The target was the lysozyme inhibitor LprI-like N-terminal domain-containing protein from Alphaproteobacteria.

Target sequence: MKGFVVTLAALACLAGPASAQPAQPAQQDPAQDVPQLRACAVAAGLGDPEKLEACERPILRSCNDDYALCYNRLFTAWDGLLNASFRELSRTGVLERRDARNLQSAQRAWIKFRDEDCDFYAGVWPGSRPPGQLAACRHRETRERAAVLTVRLEAAKKLRP

Starting minibinder sequence: MPTLLERILARMDAEDRAEFLAAAEENGVDPDDPLELAKLVAALYEDGLFPDSFLYRISRIADEPDATSSPEFVRRIERVLDE

This is the structural model for those sequences.
């Protein structure tokens, strides 16, 4: 005759306040992502992917290791820099009207190419299309294009009197 | 909470916003109808006004052959703008 009464008032764990975890790093405000990326990327030299990846660390510390969320935030930050560089380049005053139209047309064609190419890349494997693969593809392509446009903007700034 | 129209306009500069609003008025676009707004985005994007990643994705959704005003359509558009 065996009666074990396991008195579980729940594992009401007194989760002591004694989390031994160190303080979490300060999270970057999303409003700082674009200015921080621009300053870091320009200082590091826009042609070096490894140095550009190093510029992403403040953003990565703020996204809690969720693969898709991290890549979406990186994409959004580089897209913000892309747009800022594109708009400034369009307004430098050094572009003839034809050249400004070509810049705009090229940017539209590139956006279309990126999205269709990344949709193919993310969808080519059987089964699920993990959201992280699409985000990672868009992030990589957008970082590369943002760097190209920012190089062109910095060169155009040097041509202005 | 910003409306869908306000979120779309936030992707534009002042000149493009004025052109978008003028086109919406001229064509009788209902500013509270997500499908009508998205189709206007698609039409004006093809005319070459604003090369924006999120407006491009909205234009793709609006150009789908079975696009209709539904809760799922609204969620797809809002998901684009939330990224």

All structures and binding outcomes described here were predicted by a computational model of the interface, and none was measured.

Round 1 mutated binder glycine 48 to alanine and glutamate 83 to aspartate. Both had formed backbone hydrogen bonds, Gly48 from a loop to target Gln104 and Arg108, and the terminal Glu83 to target Thr76. The variant scored far below the starting sequence and could not be placed reliably. The loop may have needed glycine's flexibility, although neither mutation was tested alone.

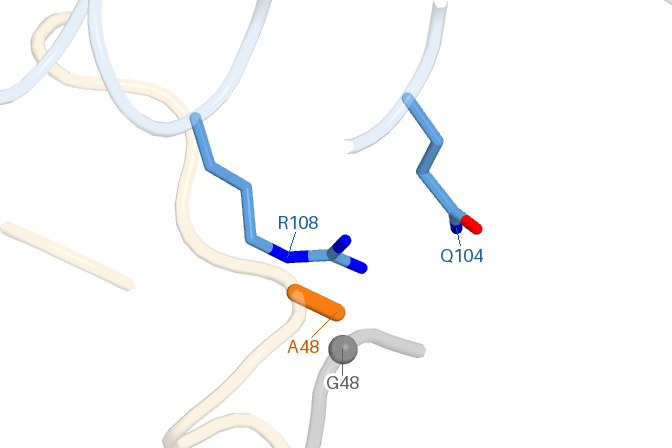
Glycine 48 to alanine, overlaid on the parent pose near target Gln104 and Arg108, with the old residue gray, the new one orange and target residues blue. Throughout, dashed lines are the polar contacts of just the one model drawn; a bond that most other predictions lack is treated as absent in the text.

Round 2 changed aspartate 13 to tryptophan, tyrosine 45 to isoleucine, phenylalanine 54 to tyrosine and tyrosine 56 to aspartate. Asp13 had formed salt bridges with target Arg87 and Arg91. Tyr45 had rested on target Arg108, Phe54 on Phe75, and Tyr56 on Ile111, Lys112 and Asp115. Binding was predicted to weaken greatly, and no dependable pose emerged. Lost charge pairing and aromatic packing were plausible causes.

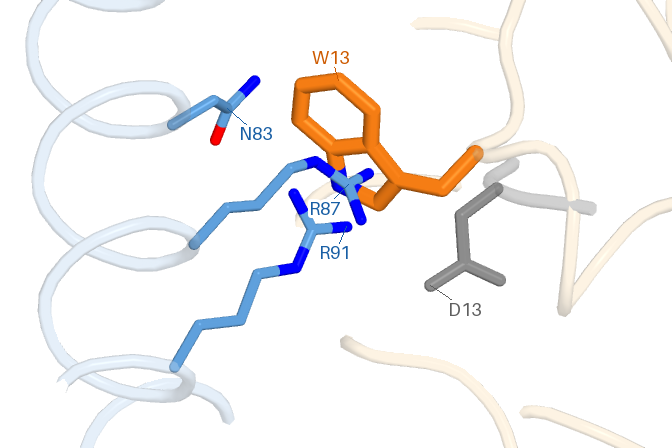
Aspartate 13 to tryptophan, overlaid on the parent pose near target Asn83, Arg87 and Arg91.

Round 3 combined tyrosine 45 to valine, proline 51 to serine, serine 53 to valine and tyrosine 56 to glycine. Alongside the tyrosine contacts, loop residue Pro51 had lain against target Phe86, Gln104, Gln107 and Arg108, while Ser53 had hydrogen-bonded to target Asp79 and Arg114. This set scored far below the parent sequence, with an uncertain pose. Smaller side chains probably covered less surface, and valine lacked serine's hydroxyl.

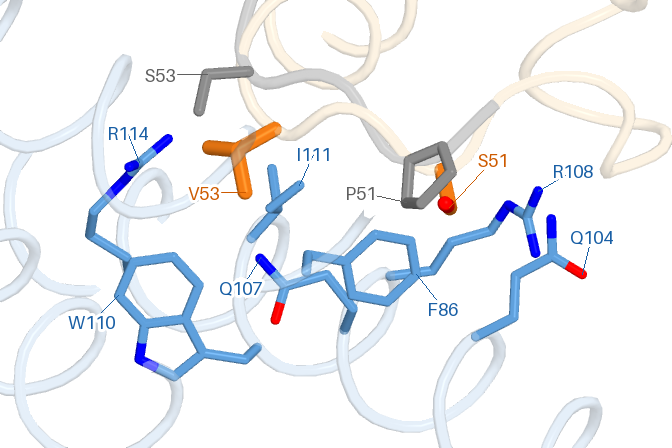
Proline 51 to serine and serine 53 to valine, overlaid on the parent pose near target Phe86, Gln107, Arg108 and Arg114.

In round 4, the mutations were alanine 24 to methionine, glutamate 46 to aspartate and aspartate 52 to tyrosine. Only Asp52 had steadily reached the target, grazing its Asn83 and Ile111. Predicted binding weakened sharply, leaving no reliable complex. The sparse original contacts did not explain the loss.

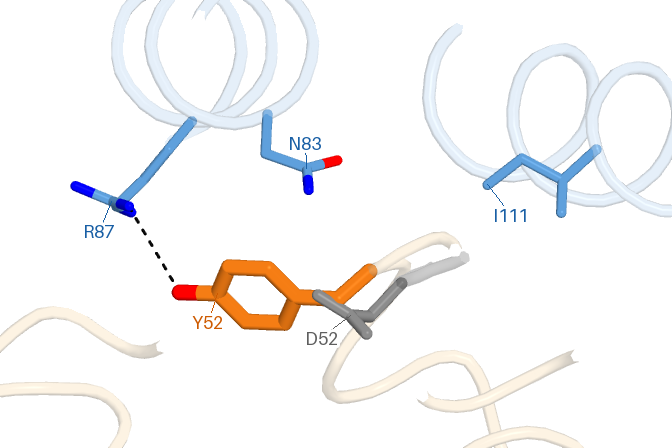
Aspartate 52 to tyrosine, with target Asn83, Arg87 and Ile111.

Round 5 changed tyrosine 45 to leucine and arginine 57 to aspartate. Tyr45, in helix 3, had leaned on target Arg108, and Arg57, in helix 4, had sat near the like-charged target Arg138. The pair scored far below the parent sequence and gave no trustworthy pose. Losing the ring may have outweighed any relief of repulsion, or aspartate may have been repelled by target Asp115.

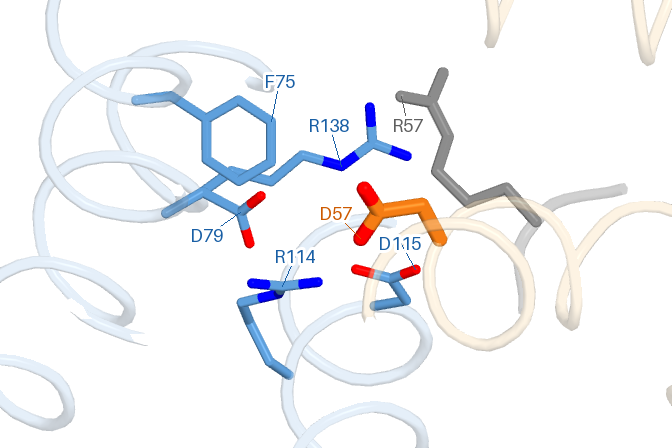
Arginine 57 to aspartate, overlaid on the parent pose near target Asp79, Asp115 and Arg138.

Round 6 mutated leucine 49 to methionine, proline 51 to glycine, serine 53 to lysine and phenylalanine 54 to tyrosine. Leu49 had brushed target Gln104 and Arg108, while the others had met the target's Phe86 patch, Asp79–Arg114 pair and Phe75, respectively. The set was predicted to weaken binding severely, and its placement was unresolved. Glycine may have loosened the loop, and lysine may have been too long for the serine site.

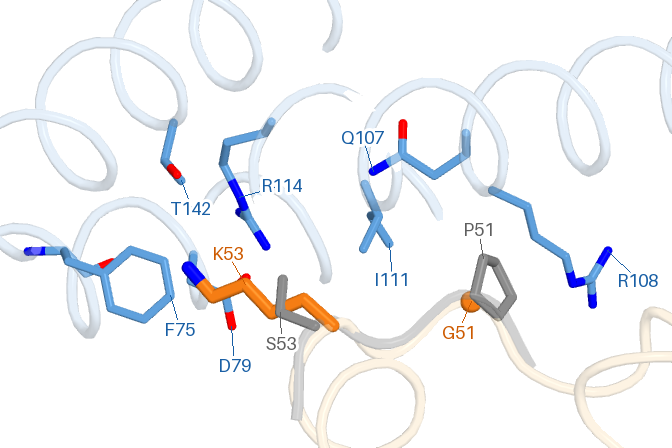
Serine 53 to lysine and proline 51 to glycine, overlaid on the parent pose near target Asp79, Gln107, Arg108 and Arg114.

Round 7 combined aspartate 16 to glutamate, glutamate 46 to aspartate, aspartate 52 to tyrosine and arginine 57 to serine. The first two positions had lacked steady contacts, Asp52 had skimmed target Asn83 and Ile111, and Arg57 had faced target Arg138. The variant scored far above the parent sequence and replaced it.

From helix 2, Glu16 formed salt bridges with target Arg87 and Arg91, while Tyr52 packed against target Asn83 and Phe86. Asp46 and Ser57 lightly contacted target Arg108 and Asp115, respectively. Binder Tyr45 gained a hydrogen bond to the backbone of target Arg108, and binder Glu83 a salt bridge with target Arg138. Longer acidic reach, added packing and reduced repulsion probably acted together. The mutations at 46 and 52 had also appeared in round 4, so they did not guarantee a gain.

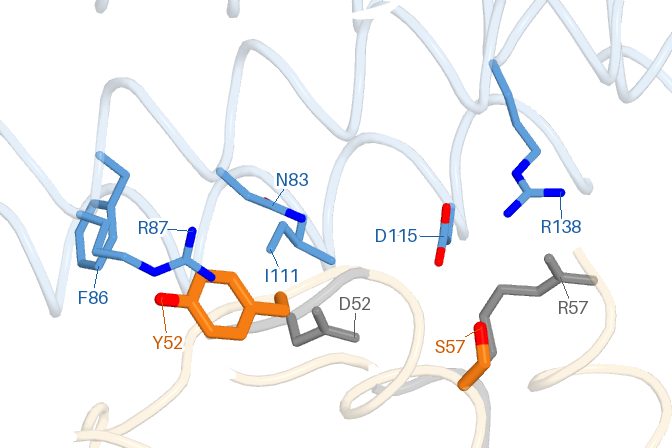
Aspartate 52 to tyrosine and arginine 57 to serine, with target Asn83, Phe86, Asp115 and Arg138.

Round 8 changed aspartate 13 to glutamate, glutamate 16 to aspartate, and tyrosines 45 and 56 to valine. Both acids had paired with target Arg87 and Arg91, and the tyrosines had covered target Arg108, Ile111, Lys112 and Asp115. Predicted binding fell steeply, with no well-defined pose. Valines were probably too small to cover that helix face, and the altered acid lengths may have disturbed the salt bridges.

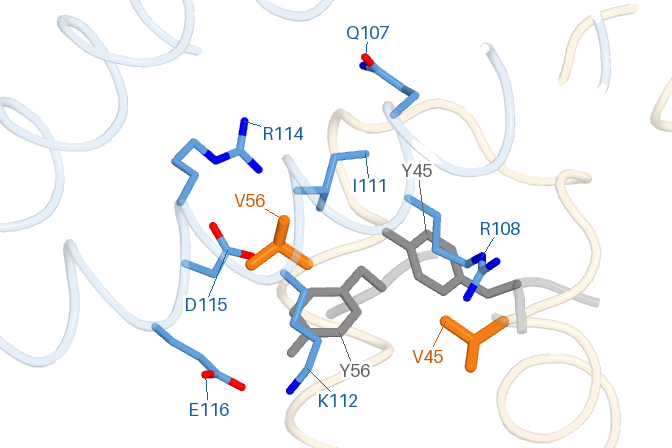
Tyrosines 45 and 56 to valine, overlaid on the parent pose near target Arg108, Ile111, Lys112 and Asp115.

Round 9 mutated glutamates 16 and 83 to arginine. Glu16 had bridged target Arg87 and Arg91, and Glu83 had paired with target Arg138. The variant scored far below the parent sequence and lacked a reliable placement, probably because attraction became repulsion at one or both sites.

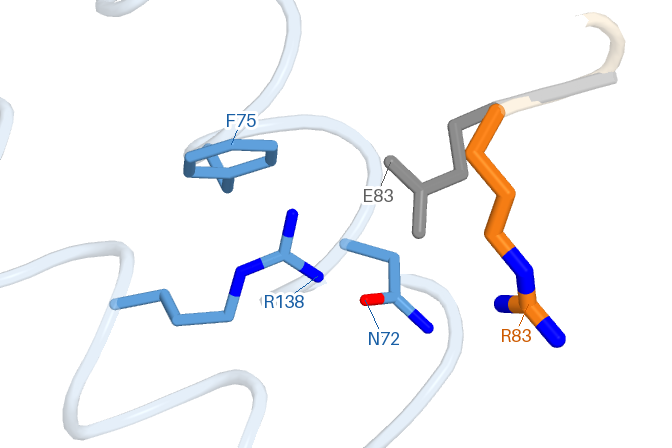
Glutamate 83 to arginine, overlaid on the parent pose near target Asn72, Phe75 and Arg138.

Round 10 made three loop mutations: valine 29 to isoleucine, leucine 49 to glutamine and proline 51 to methionine. Only Pro51 had held steady contacts, with target Phe86, Gln107 and Arg108. The set was predicted to strengthen binding and was carried forward.

In a shifted pose, Met51 kept those partners, added target Gln104 and Ile111, and made a backbone hydrogen bond to target Asn83. Gln49 made another to target Arg87. Binder Glu19 now paired with target Arg87 and Arg91, and binder Glu16 hydrogen-bonded to target Asn83. Binder Asp13 and Glu16 lost their bridges to Arg91, and Tyr45 lost its hydrogen bond. Flexible methionine may have fitted the patch more fully, although its contribution was not isolated.

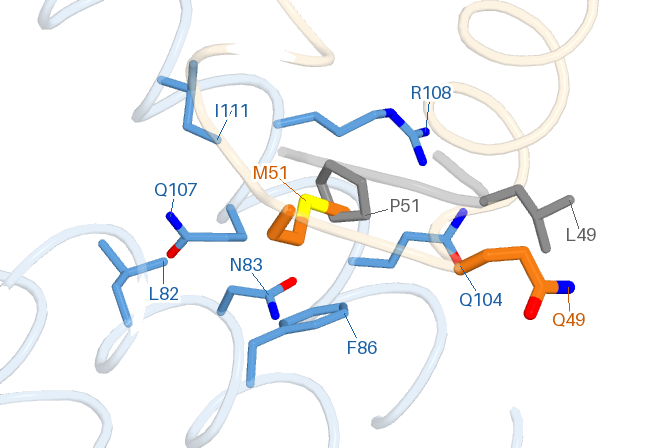
Proline 51 to methionine and leucine 49 to glutamine, with target Asn83, Phe86, Gln107, Arg108 and Ile111.

Round 11 combined glutamate 15 to isoleucine, glutamate 19 to lysine, tyrosine 52 to phenylalanine and serine 53 to alanine. Both glutamates had paired with target Arg91, and Glu19 also with Arg87. Tyr52 had hydrogen-bonded to target Asn83, and Ser53 to target Asp79 and Arg114. The result scored far below the parent sequence, without a credible pose. Removing the acids and hydroxyls likely dismantled these polar contacts, with lysine adding repulsion.

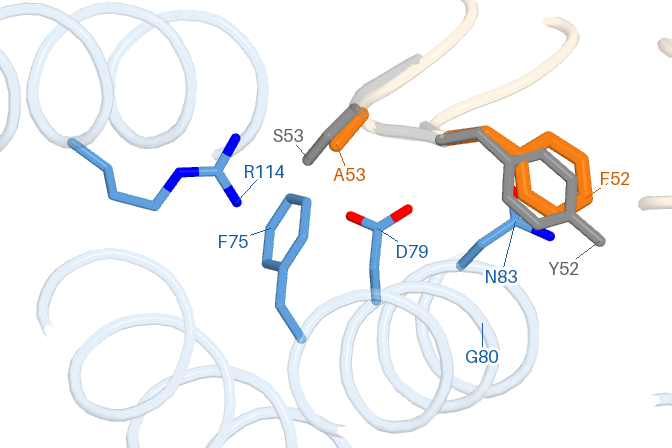
Serine 53 to alanine and tyrosine 52 to phenylalanine, overlaid on the parent pose near target Asp79, Asn83 and Arg114.

Round 12 changed glutamate 15 to aspartate and leucine 55 to valine. Glu15 had paired with target Arg91, whereas Leu55, in helix 4, had no steady target partner. This variant scored above the parent sequence and succeeded it. Neither new residue held a target contact. Binder Asp46 gained a salt bridge with target Arg108, while binder Tyr45 left target Ile111 and binder Asp47 lost a backbone hydrogen bond to target Gln104. The contacts offered no clear explanation, so the benefit may have been indirect.

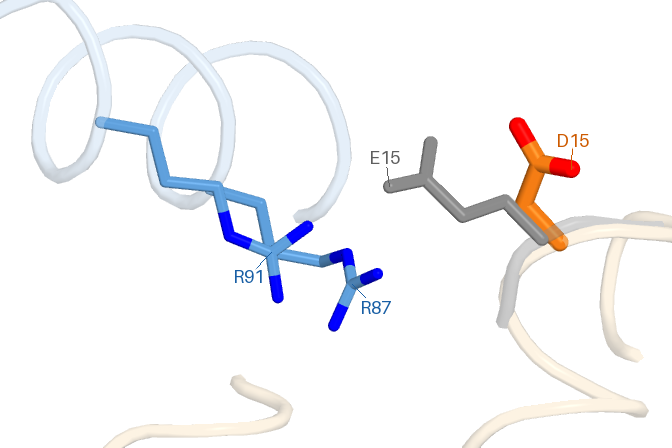
Glutamate 15 to aspartate, with target Arg87 and Arg91.

Round 13 mutated aspartate 46 to glycine and tyrosine 56 to isoleucine. Asp46 had made that salt bridge and backbone hydrogen bonds to target Gln104 and Arg108, and Tyr56 had spanned target Ile111, Lys112 and Asp115. Binding was predicted to weaken greatly. The binder shifted, Gly46 only grazed the former partners, and Ile56 retained just Ile111. Lost charge pairing and narrower packing probably both contributed.

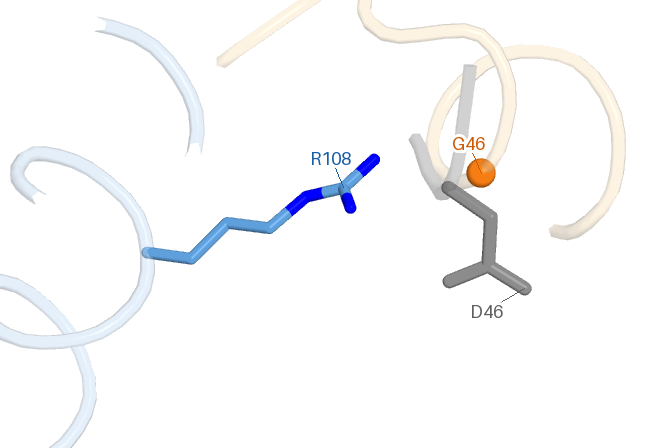
Aspartate 46 to glycine, with target Arg108.

Round 14 changed tyrosine 45 to arginine, phenylalanine 50 to tryptophan and tyrosine 56 to tryptophan. These rings had rested on the target's Arg108, Arg87 and Ile111–Asp115 surface, respectively. The variant scored far below the parent sequence. Arg45 made a backbone hydrogen bond to target Arg108, Trp50 only brushed target Asn83 and Arg87, and Trp56 lay on target Arg108 and Ile111. Binder Asp46 lost its salt bridge and hydrogen bonds, which apparently outweighed gains such as a bridge from binder Arg60 to target Asp115.

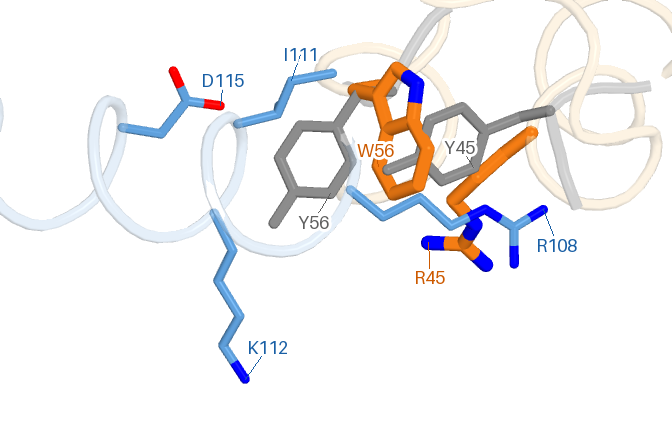
Tyrosine 56 to tryptophan and tyrosine 45 to arginine, with target Arg108, Ile111, Lys112 and Asp115.

Round 15 mutated glutamates 16 and 19 to aspartate, methionine 51 to tyrosine and tyrosine 52 to glycine. The glutamates had together engaged target Asn83, Arg87 and Arg91, Met51 had occupied the target's Phe86 patch, and Tyr52 had covered target Gly80 and Asn83. Predicted binding dropped sharply, and the pose became uncertain. Shorter acids may have fallen out of reach, while the loop may have been crowded at 51 and left bare at 52.

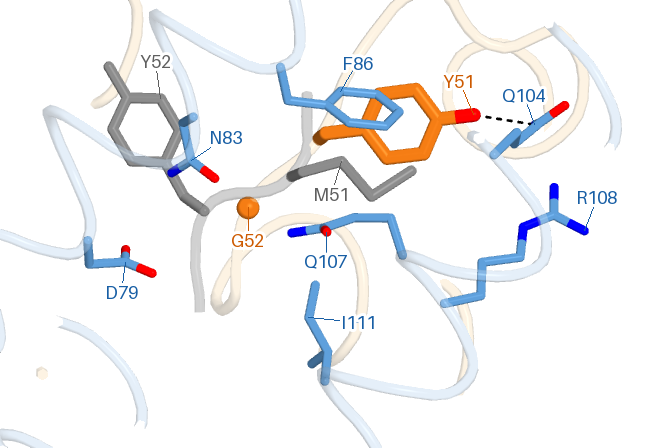
Methionine 51 to tyrosine and tyrosine 52 to glycine, with target Asn83, Phe86, Gln107 and Arg108.

The best design retained the mutations of rounds 7, 10 and 12, scored far above the starting sequence and had a confidently predicted interface.

Final sequence: MPTLLERILARMDADERAEFLAAAEENGIDPDDPLELAKLVAALYDDGQFMYSFVYSISRIADEPDATSSPEFVRRIERVLDE

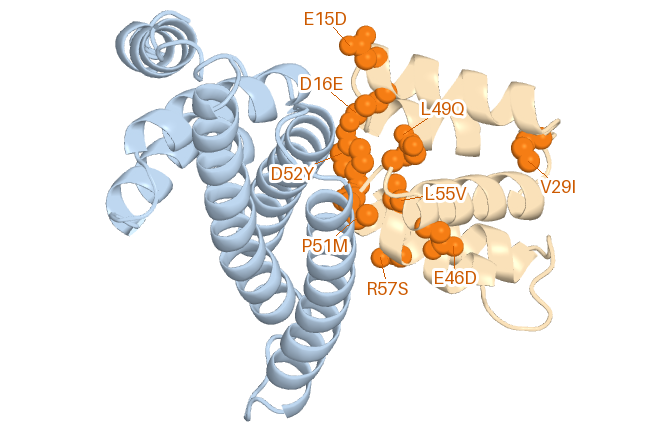
The final complex, with the target pale blue, the binder pale orange and side chains differing from the start as orange spheres.

Overall, the predictions favored acidic binder residues facing the target's arginines: glutamates at 16 and 19 for the Arg87–Arg91 patch, aspartate at 46 for Arg108, and glutamate at 83 for Arg138. Centrally, they favored Phe50 against target Arg87, a flexible hydrophobic Met51 against target Phe86, Tyr52 packing and hydrogen-bonding at target Asn83, and the small hydroxyl side chain of Ser53 at target Asp79 and Arg114. Binder Tyr45 and Tyr56 covered the target helix from Arg108 to Asp115, and every variant replacing either scored far below its parent. The predictions disfavored sets that shortened or reversed the charge of the glutamates at 16 and 19, removed the central hydroxyls, or put glycine or tryptophan at contact positions. Because mutations always came in groups, each single-position preference remained an inference.